# Binder design review: a Duganella DUF4258 protein

The target is a DUF4258 domain-containing protein from Duganella: MIYISKRGWQHILKHHTGTQMQGSRKKSTFNANEDLVQLINLASQHPPLGKIRNHLVRVFDAGHPVGINRRTGQPTTLVTVLTRLNGELVTMFPGTP

The starting design is an 87-residue minibinder: MSNKEKLERYANRLESLPEGDPEEAMRLIEGMAALLMRMREEGDPAADIELEKEFRRIMRKYKNDPEIMQAAYAEFMEYFEEMMEGQ

Modelled complex:
């Protein structure tokens, strides 16, 4: 249902991971030890909650802290995953949209 | 009454609400979303923290009810669209 494109994956790694960006509030970032492929697989098991522009939005609770939400500066257990209508991964990040 | 106190009242009522009353659940969720949007418009620094806390609580309570979750997302959508700038 969700498939990982090169562009989507590179965007996520560039913008939403970064063990060298301590304390940054510019982007929501996943913890370094998080298995992002596993999170994408979990996301595929949740129905989309709705859309933003032409992207499907999934939000789910991973059940453990996954990273820092940029808006709160706090750890979160929530994961947001955006895909195109055809299921192509666009982006993912910790927290709500 | 402060916005935070009003929000806590909504949250407490929703948490205590018996399952099987989707109309009351949605009324409470609608009220919470409107209040959170108002808090953000007023520049309340707690708005983003309270939004994540309450949305997570809603998700945990209604994880097996996709109709309620989709409707809840719709109530929060204006807030979420503002947050998506720059992600």

Binder helices 3 and 4 and the C-terminal tail cover the site. It includes nonpolar target strand residues (L49, I52, V57, V59, L78, L82, F93), polar ones (D61, N69, T76), and loops bearing K27, R70, R71, T96 and P97. Every structure and binding outcome here is computed, not measured. All swaps are in the binder, and each round is compared with the running best, initially the starting design.

## 1. Q87N

Q87N is predicted to be neutral, so the starting design stays. The terminal glutamine rests against target R70 and F93. The shorter asparagine trades that packing for a hydrogen bond to target R70, apparently an even exchange.

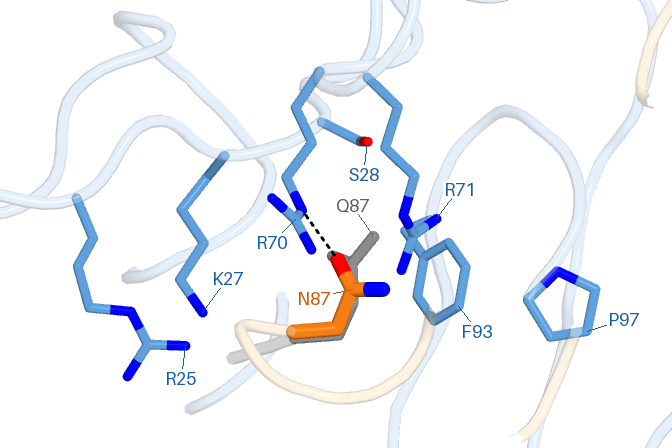
Q87N near target R70 and F93, with the old side chain gray, the new one orange and target residues blue. Dashes in these pictures mark polar contacts in a single prediction; the text follows the consensus of the predictions, so the two can differ.

## 2. E52Q, P66M, M84F

Combining E52Q, P66M and M84F gives a far poorer predicted binder, with no reliable placement on the target. Binder E52 originally hydrogen-bonds to target N69 and T76, P66 grazes target P47, and M84 nestles among target I52, L82, F93 and P97. Removing the charge or introducing a rigid ring could each be costly, but their effects cannot be separated.

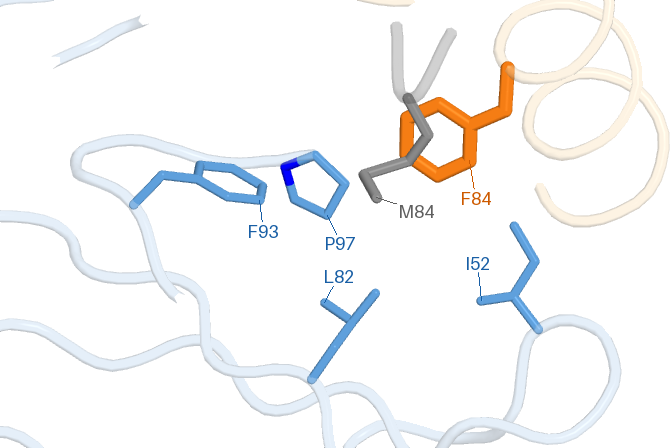
M84F beside target I52, L82, F93 and P97.

## 3. E52R, P66A, Y73H

The predicted effect of E52R, P66A and Y73H is strongly negative. No dependable complex emerges. Arginine reverses the charge facing target N69 and T76, while histidine puts a smaller, more polar ring where binder Y73 lies across target L49, G50, I52 and V57. Either is a plausible cause, and P66A is not excluded.

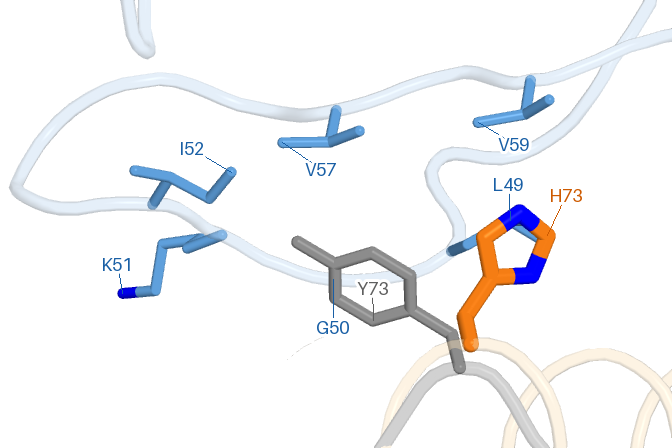
Y73H near target L49, G50, I52 and V57, with the variant overlaid on the earlier pose.

## 4. D48L, L51Y, Y73N

Together, D48L, L51Y and Y73N are predicted to impair binding. The binder docks differently. Its position 48 gives up a salt bridge with target R71 and meets target P97 instead, position 51 leaves target T96, and N73 only brushes target R53. Losing both a charge pair and an aromatic contact may explain the move.

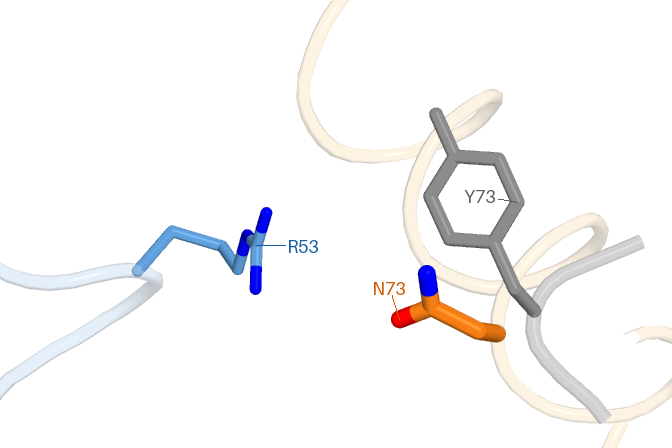
Y73N near target R53, with the old binder overlaid on the new pose.

## 5. Y73R

Y73R alone is predicted to be highly deleterious. The model can no longer settle on a binding mode. A flexible, charged side chain is probably a poor substitute for a ring over the nonpolar patch at target L49, G50, I52 and V57.

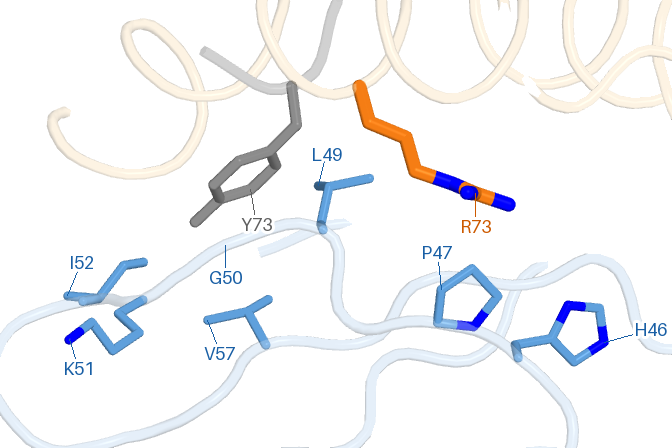
Y73R near target L49, G50, I52 and V57.

## 6. I49V, Y73Q, G86A

I49V, Y73Q and G86A make a much poorer predicted binder, whose position on the target is uncertain. The swaps shorten the side chain touching target T72, place a polar amide at the nonpolar patch, and restrict the tail backbone that hydrogen-bonds to target K27. Y73Q fits the pattern of round 5, though it is not isolated here.

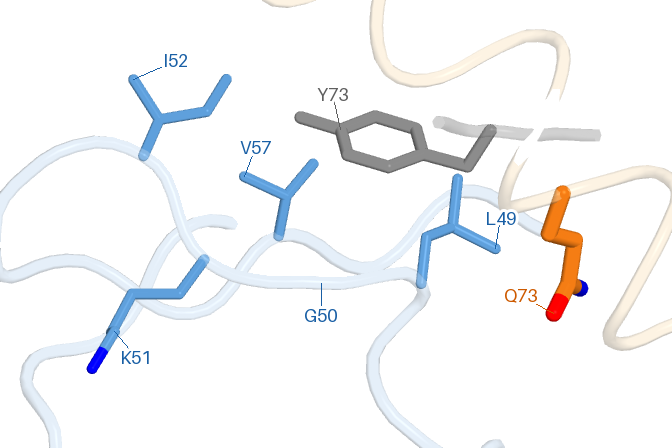
Y73Q near target L49, G50, I52 and V57.

## 7. L51Y

On its own, L51Y has a negative predicted effect. Leucine and tyrosine both lean on target T96 from helix 3, so the contacts do not explain the decline. The swap may have contributed to the result in round 4.

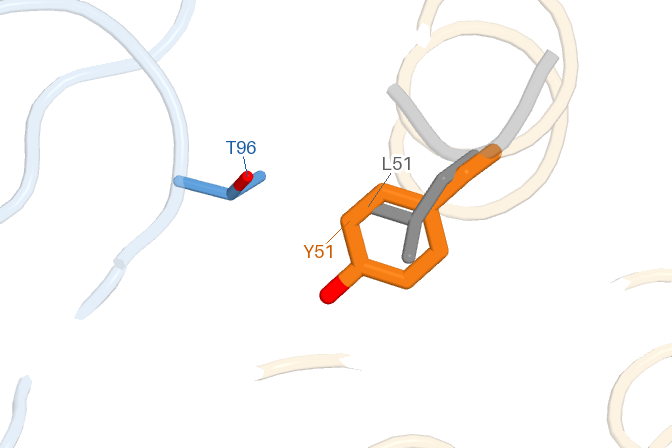
L51Y beside target T96.

## 8. E52L, Q70S, M84I

The set E52L, Q70S and M84I is predicted to impair binding severely. No credible docked structure results. Leucine cannot make the glutamate's hydrogen bonds to target N69 and T76, serine may be too short to reach the target P48 backbone as glutamine does, and branched isoleucine may fit poorly beside target L82 and F93. Their individual shares are unknown.

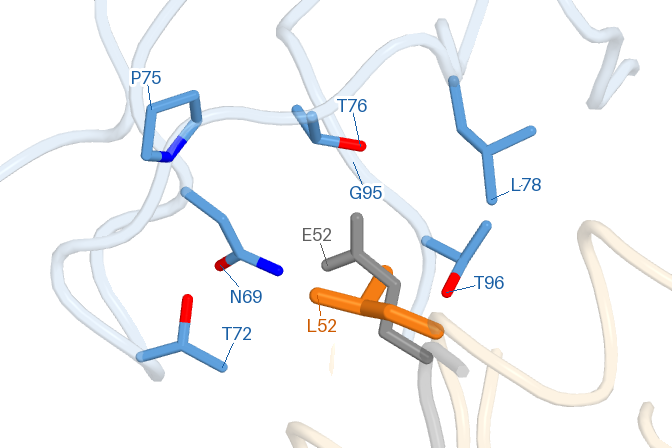
E52L near target N69, T76 and L78.

## 9. Y73F

Y73F yields a far better predicted binder and becomes the running best. The ring keeps its contacts with target L49, G50, I52 and V57. Elsewhere on helix 4, M77 now meets target I52, and Y79 lies against and hydrogen-bonds to target R71, while binder L51 loses touch with target T96.

Only a hydroxyl has been removed. A likely reading is that this patch favors a wholly nonpolar ring, which covers it without the cost of stripping water from a polar group. That also fits the poor predictions for designs carrying H, N, R or Q here.

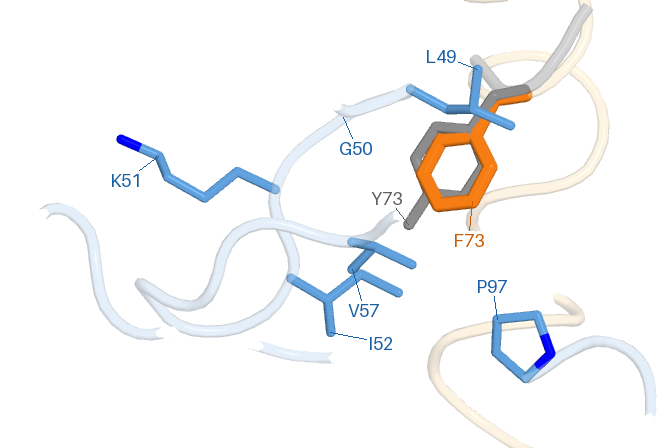
Y73F against target L49, G50, I52 and V57.

## 10. E15D, M59A, Q70R

E15D, M59A and Q70R are jointly predicted to be beneficial, and all three join Y73F in the running best. Position 15, on helix 1, has no lasting target contact in either form. Alanine at 59 gives up methionine's contacts with target V59 and F60 and only skims target L78. Binder R70 stays against target L49 but lacks glutamine's hydrogen bond to the target P48 backbone.

Meanwhile, binder E52 gains packing against target N69, and binder R60 against target D61. A smaller residue at 59 might let helix 3 sit closer, but no single swap can be credited.

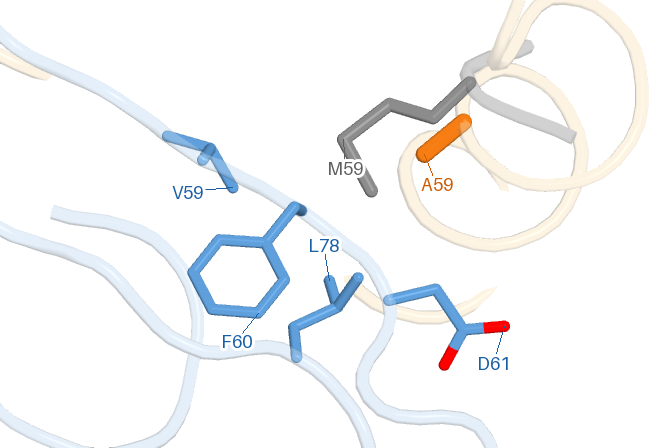
M59A near target V59, F60, D61 and L78.

## 11. F80Y, M84L, Q87N

With F80Y, M84L and Q87N, the predicted effect is sharply negative. Binder Y80 loses phenylalanine's hold on target T96 and P97. L84 keeps target I52 but exchanges L82 and P97 for R53, and N87 retains target F93 while bonding to K27 through the backbone. Binder M83 and E85 lose their backbone hydrogen bonds to target R70. Since Q87N was neutral in the earlier background, the added hydroxyl at 80 and the branching at 84 are likelier causes.

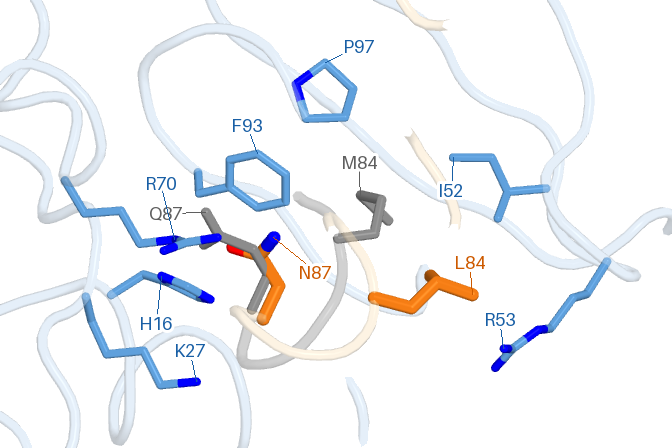
Q87N and M84L near target K27, I52, R53, R70 and F93.

## 12. F55M

F55M is a poorer predicted binder. From helix 3, phenylalanine spans target V59 and T96, whereas methionine reaches only T96. Binder E52 also loses its packing against target N69. The broad ring seems to fill this space better than a thin, flexible chain.

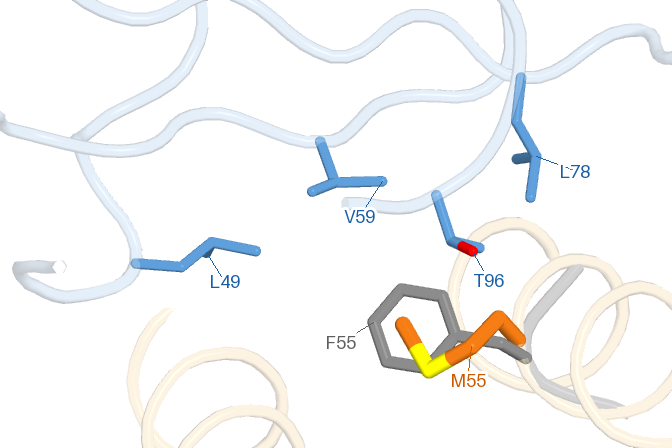
F55M near target L49, V59, L78 and T96.

## 13. E52Y

E52Y is predicted to be severely deleterious, leaving no trustworthy model of the complex. Glutamate hydrogen-bonds to target N69 and T76, and a bulky, uncharged tyrosine probably cannot reproduce that arrangement. This isolated swap suggests a need for the carboxylate, consistent with the multi-swap designs carrying Q, R or L here.

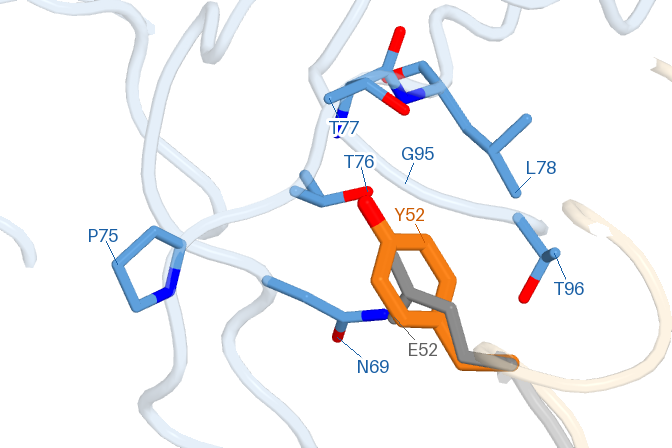
E52Y near target N69, T76 and L78, with the variant overlaid on the earlier pose.

## 14. Q87N

In the current background, Q87N has a neutral predicted effect and is not kept. Asparagine remains against target F93 and replaces packing with a hydrogen bond at target R70. Backbone bonds from binder E85 to target R70 and binder G86 to target K27 disappear, suggesting that the tail can rearrange cheaply. The result also points further toward F80Y or M84L in round 11.

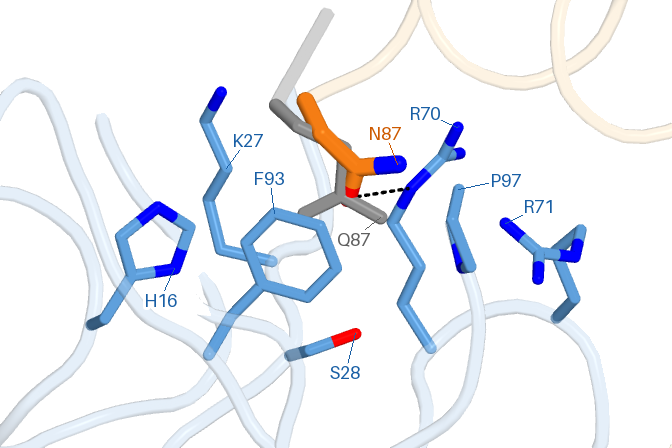
Q87N near target K27, R70 and F93.

## 15. R60Y, M69V, Q87L

R60Y, M69V and Q87L are predicted to impair binding greatly. Tyrosine forfeits binder R60's salt bridge with target D61 and finds no stable partner. V69 still touches target L49, while L87 leaves target R70 and F93 for glancing contacts with H11 and K27. Binder F55 shifts from target T96 to L49, and M84 loses target L82. The missing salt bridge may matter, but the disturbance is too widespread to assign.

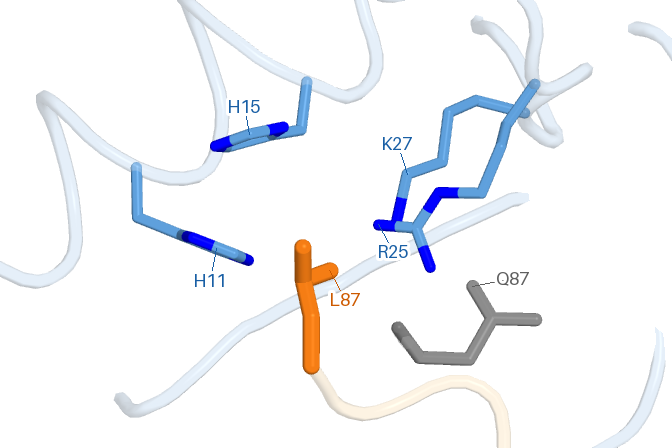
Q87L near target H11 and K27, with the old binder overlaid on the new pose.

## 16. N3D

N3D is predicted to leave binding essentially unchanged, so the running best stands. Neither residue engages the target from helix 1. Binder R56 gains a hydrogen bond to target T77 and M84 gains contact with target F93, without a detectable benefit.

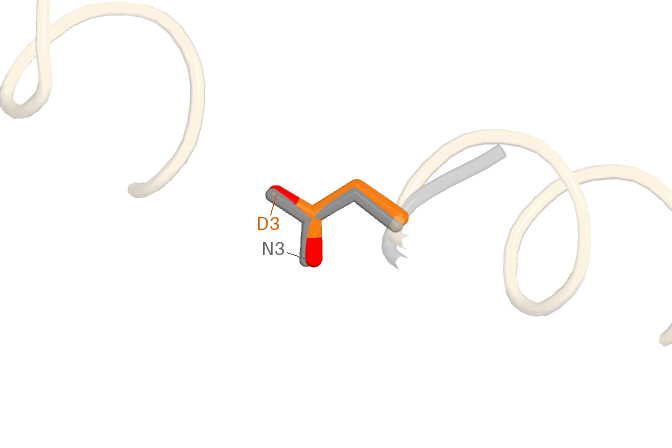
N3D, with no target residue close enough to draw.

## 17. G86D

The predicted effect of G86D is neutral, and glycine stays. Both residues hydrogen-bond to target K27 through the backbone, although binder E85 loses its backbone bond to target R70. The new carboxylate forms no salt bridge despite the basic surroundings, which may be why it adds nothing.

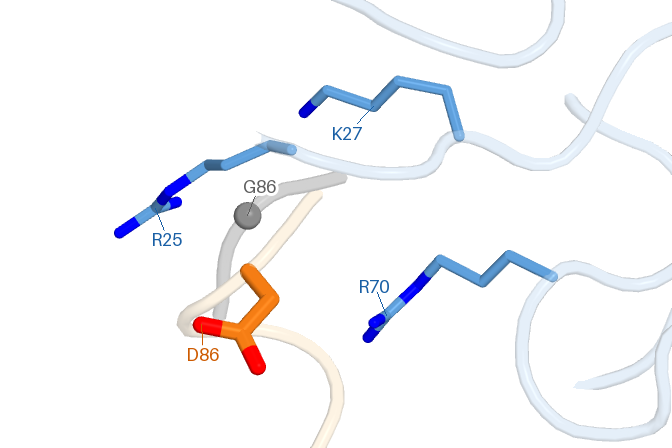
G86D near target R25, K27 and R70.

## 18. I49Q, M69K, M83E

I49Q, M69K and M83E produce a much poorer predicted binder. Binder Q49 keeps only a faint contact with target T72, and K69 merely grazes target H46 and L49, where methionine sat against L49. E83 gains a salt bridge with target R71, and its backbone hydrogen bond moves from target R70 to R71. That charge pair apparently cannot offset making three nonpolar interface residues polar, though no swap is isolated.

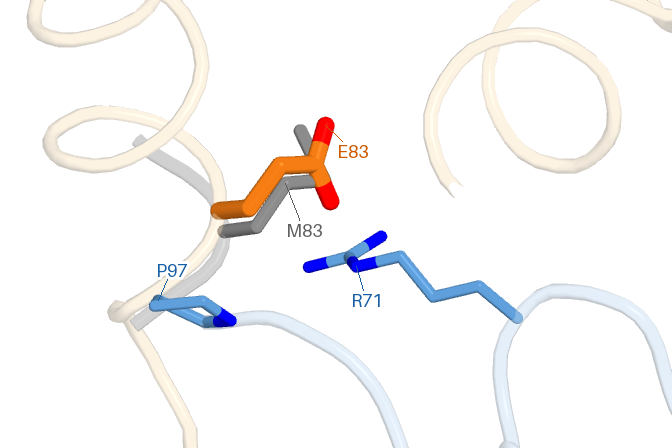
M83E beside target R71 and P97.

## What this target wants

The best design overall comes from round 10 and carries E15D, M59A, Q70R and Y73F: MSNKEKLERYANRLDSLPEGDPEEAMRLIEGMAALLMRMREEGDPAADIELEKEFRRIARKYKNDPEIMRAAFAEFMEYFEEMMEGQ

It is a far better predicted binder than the start, and its interface is modelled with confidence.

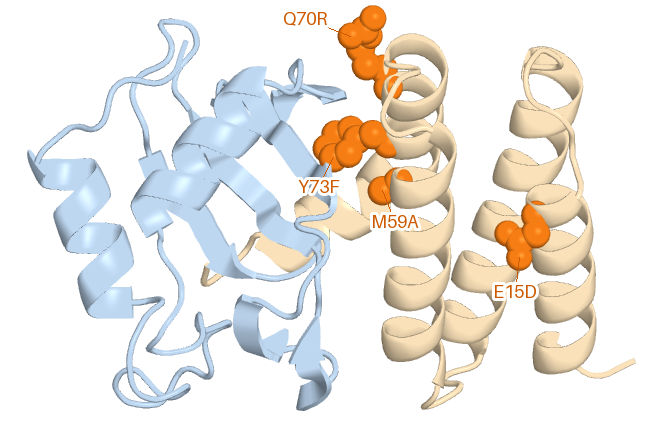
The final complex, with the target pale blue, the binder pale orange and side chains differing from the start as orange spheres.

The predictions favor a nonpolar core with well-placed polar contacts. Single swaps give the clearest support for three binder residues: F73 over target L49, G50 and V57; F55 between target V59 and T96; and E52 hydrogen-bonded to target N69 and T76.

Evidence from combined swaps is less certain. It favors keeping binder F80 against target T96 and P97, M84 among target I52, L82 and P97, and R60 paired with target D61. It also favors nonpolar side chains at binder 49, 69 and 83. Binder M77 and Y79 add contacts with target I52 and R71, respectively, but neither was varied. Binder A59 and R70 are supported only as a set with D15, while N3D, G86D and Q87N appear tolerated without gain.

Above all, the predictions argue against polar or charged groups at binder 73, replacing E52, removing the ring at 55, tyrosine at 51, and trading nonpolar coverage for an extra salt bridge.